Target, a barstar (barnase inhibitor) domain-containing protein from Burkholderia: MMLDRPGLYVTDSDEAKRIAEECGRGDWLVVFLPAGIASKEQFFDAIRSTCPLDPPLCSNRSWDALADSLSSGLDEIEHERIAIFWPNSDCLSAVEPEAFAIATDILIDLCVTLADPDVTGSRAKTLLVVQTPGRV

Starting design, a 71-residue minibinder: SRRERAFARLDRRIRGWAEEHGRPDALEAIDRLLAARGGSPAELRRLFDAVAGVIPISKESRRLLEIIEAD

The two are predicted to dock like this:
Amino acid sequence: MMLDRPGLYVTDSDEAKRIAEECGRGDWLVVFLPAGIASKEQFFDAIRSTCPLDPPLCSNRSWDALADSLSSGLDEIEHERIAIFWPNSDCLSAVEPEAFAIATDILIDLCVTLADPDVTGSRAKTLLVVQTPGRV
Amino acid sequence: SRRERAFARLDRRIRGWAEEHGRPDALEAIDRLLAARGGSPAELRRLFDAVAGVIPISKESRRLLEIIEAD
């Protein structure tokens, strides 16, 4: 996996560990979502507790507000390279597959838009999202 | 076009914030802004400010309006 290519990647736990170690040796913002996210509410709580958000989210109602809040929050930080690790992503996909699809689409869109200064009006950023389905 | 994409993104984001804050009353102000998409920059700014008085506006939403005004 090439760390200079923004995108959403599905990996096993050994590969996720290697990526996290590589990011830790560089100048990356590294975010670990909590294990066991199994609902829209838990996904919102995970994002609220781990990621920079602007404006802050006050409810779990709007996926579009989450996407906007997260996009602005990530754009504002000083780091040019960001990695979000999502362990046990199959918990959400199994329990609430529609929420999983929306959350995944939001994260994929963020990888694309943060990398495009014509969209953000700021320096390009590399966002990696590393989903690790299954336990380990 | 770049302007049309910026309007579509702005529309989606500000409606999301109306939903997030439980402010369906903001939808009328949003509808007026979007209906004025062919209007002057001054009219767009005035209608945007009305929306910003009701719901929070992200930095990216303000930037989207700047793109719309420049084109």

The site centres on a target loop running from D54 to S62 and the acidic helical stretch from D64 to E76, with D109 and the D118–S122 segment along one edge. The binder covers it with helix 1, helix 4 and the loop before helix 4. All structures and outcomes here are computational predictions, untested by experiment.

## Step 1: E60T

Binder E60, in helix 4, hydrogen bonds to target S71 and rests against S72, close to D68 and D75. Here's the takeaway for E60T: predicted binding improves.

Threonine stays against target S72 and forms a backbone hydrogen bond to it. Removing a negative charge beside the aspartates probably relieves repulsion. E60T is carried forward as the baseline.

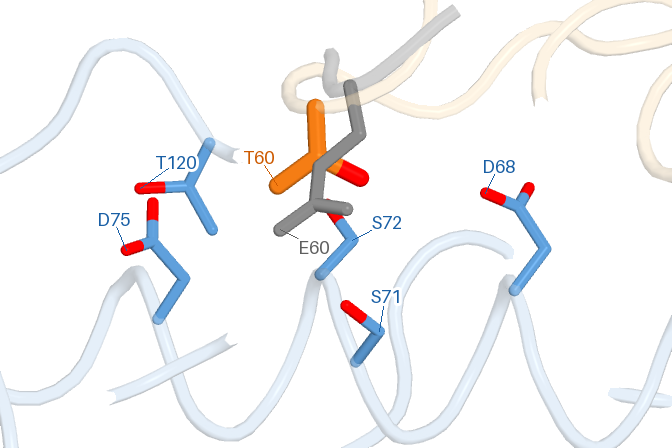
E60T, with the old side chain in gray, the new one in orange, and target residues including D68, S72 and D75 in blue. Dashes in these pictures mark polar contacts in a single prediction; the text counts only contacts that most of the models share.

## Step 2: E20N

Binder E20, in helix 1, hydrogen bonds to the target loop at C58 and S59 and touches A65. Once E20N is introduced, the binder is predicted to be neither tighter nor weaker.

Asparagine gives up target C58 but retains S59 and A65, which may be enough to hold this loop. The baseline keeps E20.

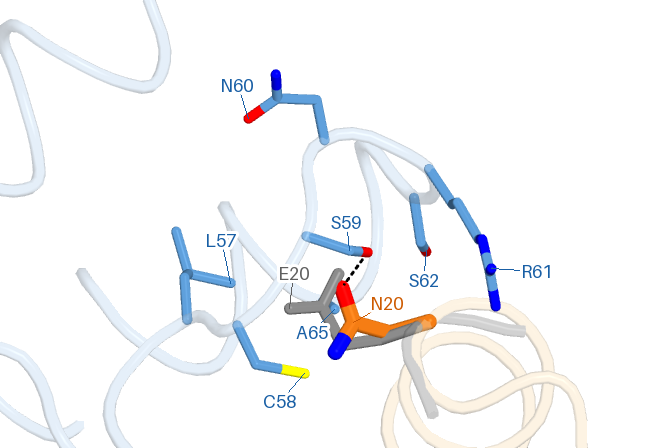
E20N beside target C58, S59, R61 and A65.

## Step 3: I67R

Binder I67, in helix 4, only grazes target D118, V119 and G121. I67R leaves modelled binding essentially unchanged.

Arginine hydrogen bonds to the backbone of target D118 and V119. At the rim, such bonds may be worth little more than the bonds to water they displace. I67 stays.

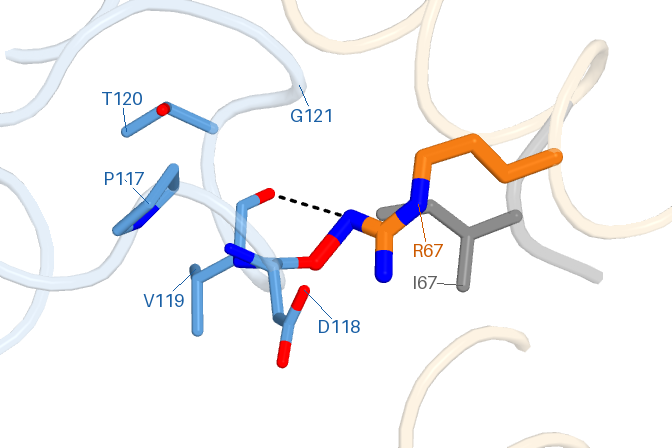
I67R near target D118, V119 and G121.

## Step 4: E19L

Binder E19, in helix 1, lies against target R61 and S62, with a backbone hydrogen bond to R61. The predicted effect of E19L on binding is negative.

Leucine touches the same residues, but the hydrogen bond disappears. An acidic side chain probably suits this polar, arginine-bearing patch better than a hydrocarbon does.

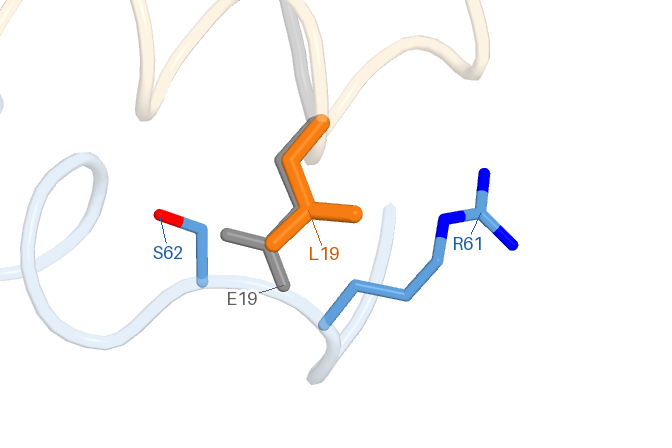
E19L next to target R61 and S62.

## Step 5: S58Y

Binder S58, in the loop before helix 4, hydrogen bonds to target D68. Versus the baseline, S58Y is predicted to bind far worse.

The variant cannot be placed reliably on the target, so there are no new contacts to interpret. A likely explanation is that the ring cannot fit where the small serine sits.

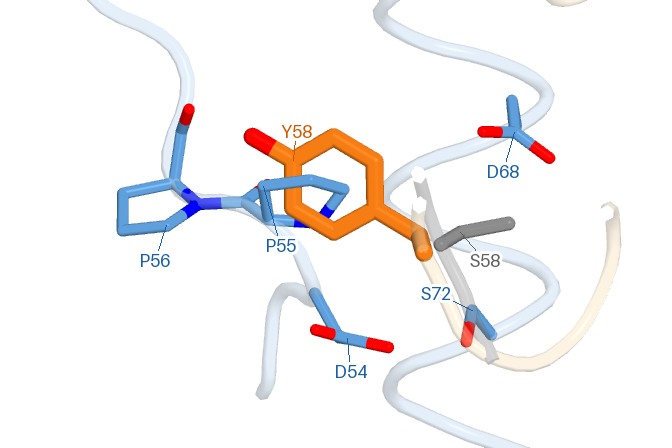
S58Y laid onto the baseline pose, with target D54, P55, D68 and S72.

## Step 6: S58Q

This replacement swaps the same serine, the partner of target D68, for a flexible amide. The takeaway for S58Q: predicted binding deteriorates sharply.

Again no dependable complex emerges. Glutamine can donate hydrogen bonds, so the result suggests that polarity is insufficient without serine's short reach.

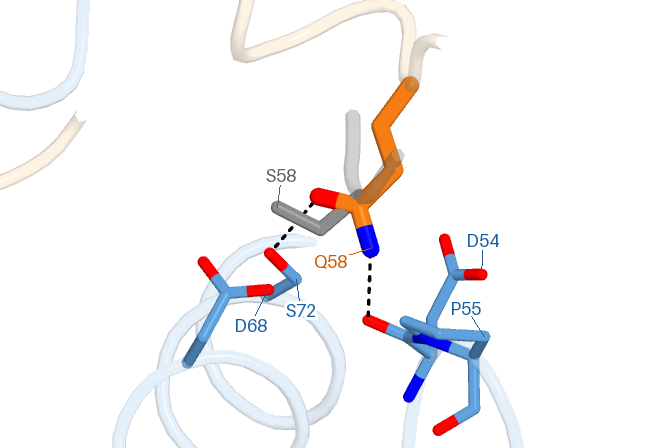
S58Q among target D54, P55, D68 and S72.

## Step 7: W17I

Binder W17, in helix 1, nestles against target P55, L57, A65 and S69 and hydrogen bonds to D68. With W17I, the design becomes a much weaker binder in the prediction.

Isoleucine reaches only target P55 and A65. It is hydrophobic but lacks the broad ring and NH donor that appear to let tryptophan bridge the target's loop and helix.

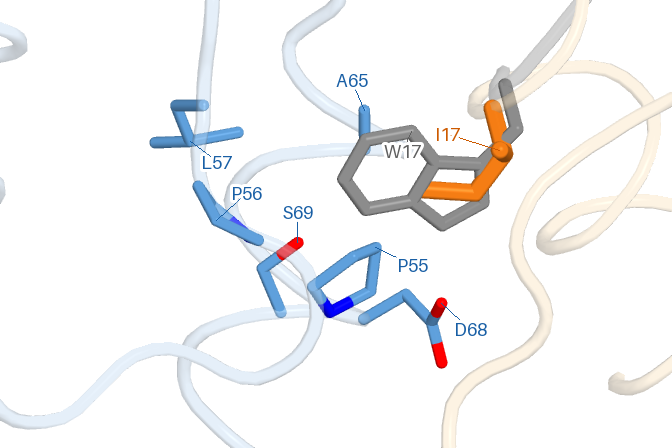
W17I with target P55, L57, A65, D68 and S69.

## Step 8: I57F

Binder loop residue I57 makes only glancing contact with target P55. I57F weakens computed binding.

Phenylalanine merely brushes target P55 and D68, while binder P56 loses its contact with target P55. The larger ring may shift the binder loop while adding little of its own.

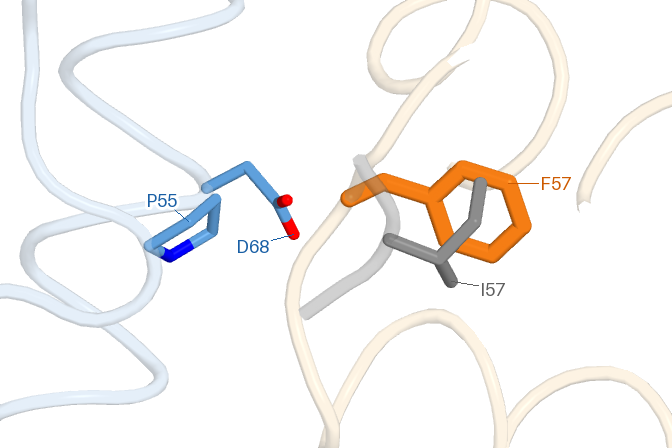
I57F near target P55 and D68.

## Step 9: E20R

Binder E20 still grips target C58 and S59 and touches A65. The effect of E20R on predicted binding is strongly negative.

No trustworthy bound arrangement results. Because neutral asparagine is tolerated, losing the negative charge is an unlikely explanation. Arginine's length, or its positive charge near target R61, is more plausible.

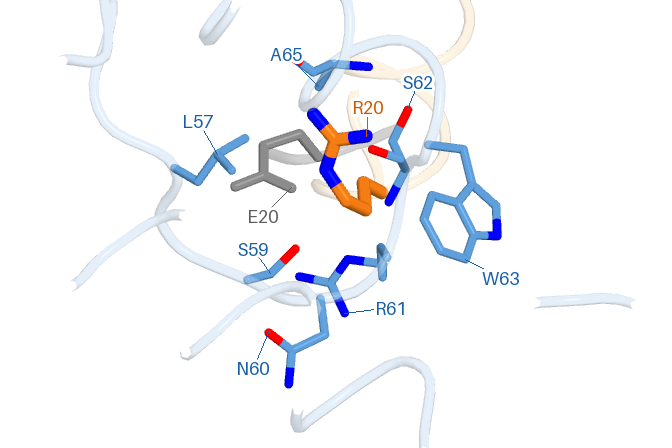
E20R laid onto the baseline pose, with target S59, R61, S62 and A65.

## Step 10: S61Q

Binder S61, in helix 4, also hydrogen bonds to target D68. Compared with the baseline, S61Q is expected to bind far worse.

Glutamine keeps that bond and presses against target D68, but hydrogen bonds from binder R13 to target S71 and from binder K59 to target S72 disappear. Crowding may be unsettling the neighbours.

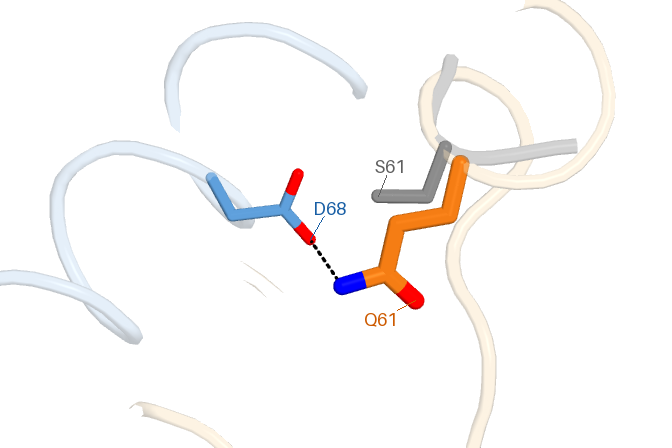
S61Q beside target D68.

## Step 11: S58E

Here glutamate takes the place of binder S58 and its hydrogen bond to target D68. The upshot for S58E: modelled binding deteriorates severely.

The binder's placement is too uncertain to interpret. Excess size would explain all three replacements at this position, with repulsion from target D54 and D68 a possible extra cost here.

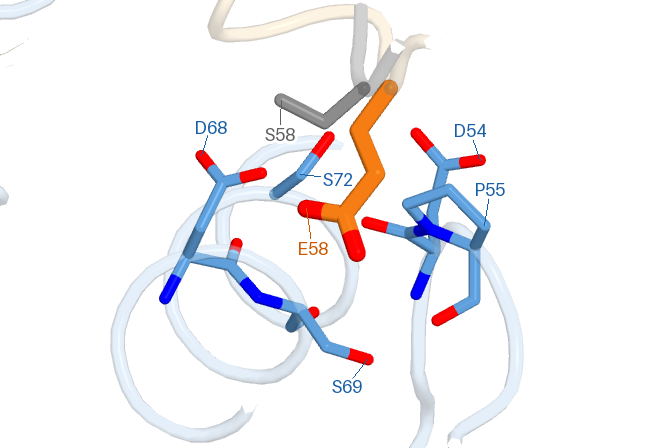
S58E laid onto the baseline pose, with target D54, P55, D68 and S72.

## Step 12: T60Y

Binder T60 sits against target S72 and makes a backbone hydrogen bond to it. Once T60Y is introduced, the design becomes a weaker predicted binder.

Tyrosine spreads across target S71, S72 and V119, but the backbone bond goes, as does the one from binder K59 to target D54. Its bulk may keep the start of helix 4 from seating closely.

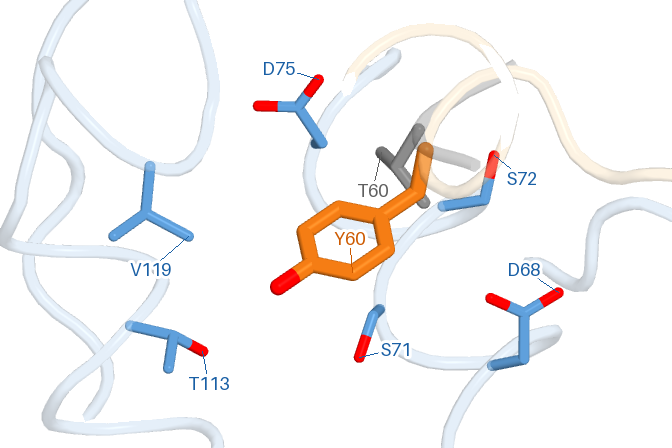
T60Y with target S71, S72, D75 and V119.

## Step 13: G16W

Binder G16, in helix 1, makes a backbone hydrogen bond to target S62. G16W greatly weakens predicted binding.

The variant has no convincing docked position. Glycine probably lets the helix approach the target so closely that there is no room for tryptophan.

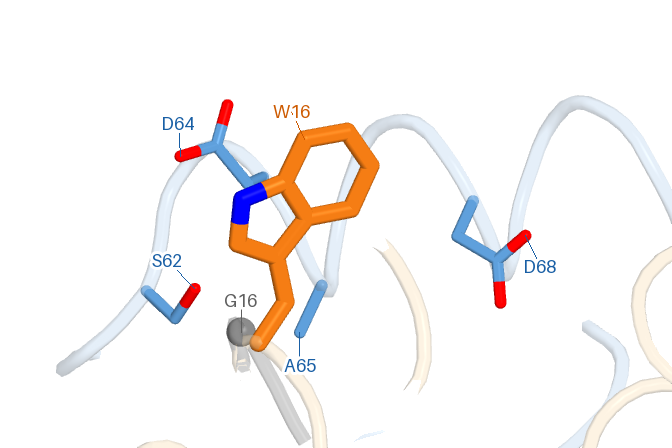
G16W beside target S62, D64, A65 and D68.

## Step 14: R9L

Binder R9, in helix 1, forms a salt bridge with target D109 and leans on V119. The computed effect of R9L on binding is about neutral.

Leucine loses the salt bridge and only skims target V119, suggesting that this peripheral charge pair contributes little overall. The baseline retains R9.

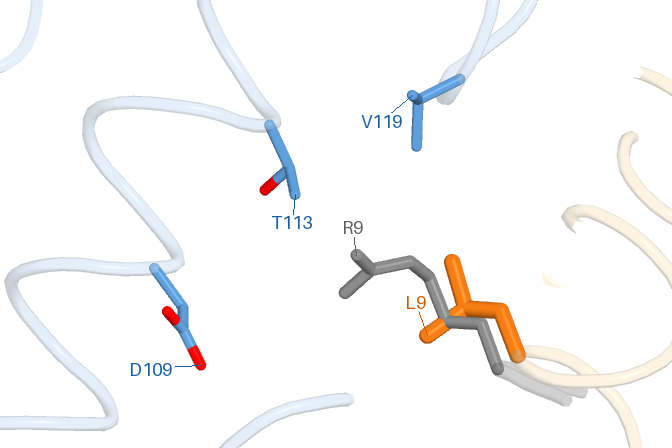
R9L near target D109, T113 and V119.

## Step 15: T60N

Asparagine now replaces binder T60, the small polar residue resting on target S72. Versus the baseline, T60N is predicted to bind worse.

It keeps the backbone bond to target S72, hydrogen bonds to S71 and touches D75, so its own contacts do not explain the decline. As with tyrosine, binder K59 loses its bond to target D54, hinting that threonine's shape matters as well as its neutrality.

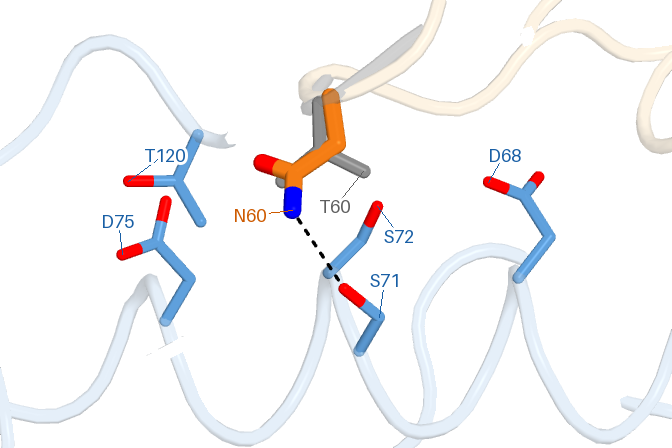
T60N with target D68, S71, S72 and D75.

## Step 16: R13F

Binder R13, in helix 1, lies against target D68, forms a salt bridge with it and hydrogen bonds to S71. Here's the takeaway for R13F: predicted binding improves.

Phenylalanine settles over target A67 and D68. The arginine's polar links are gone, as is binder S61's bond to target D68, while binder R2 gains a bond to the backbone of target D118. A rigid ring may cover this helix surface more favorably than a flexible, strongly hydrated arginine. R13F is carried forward.

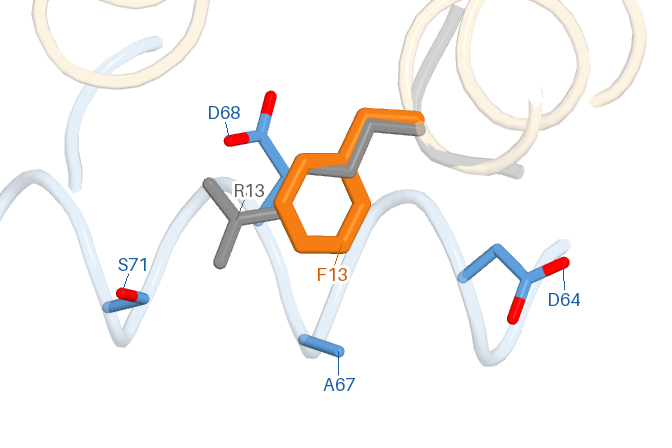
R13F against target D64, A67, D68 and S71.

## The resulting design

The best design overall is E60T+R13F, predicted to bind far better than the start: SRRERAFARLDRFIRGWAEEHGRPDALEAIDRLLAARGGSPAELRRLFDAVAGVIPISKTSRRLLEIIEAD

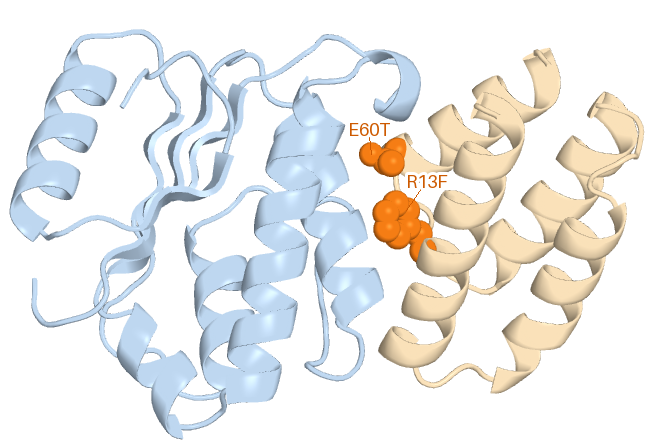
The whole final complex, with the target in pale blue, the binder in pale orange, and the E60T+R13F side chains as orange spheres.

## What this target wants

On binder helix 1, the predictions favor phenylalanine at 13, glycine at 16 for close approach, and tryptophan at 17 to span the target's loop and helix. Facing the target loop, they prefer glutamate over leucine at binder position 19, and accept glutamate or asparagine, but not arginine, at 20.

Around the start of binder helix 4, they favor small, neutral hydroxyl side chains: serine at 58 and 61, and threonine at 60. Binder rim positions 9 and 67 look more forgiving, since losing a salt bridge or adding hydrogen bonds there changes little.

The predictions argue against extra bulk at binder positions 16, 57, 58, 60 and 61, and against glutamate at 58 or 60, beside the target's aspartates. Acidic as this site is, they appear to reward a close fit more than added positive charge.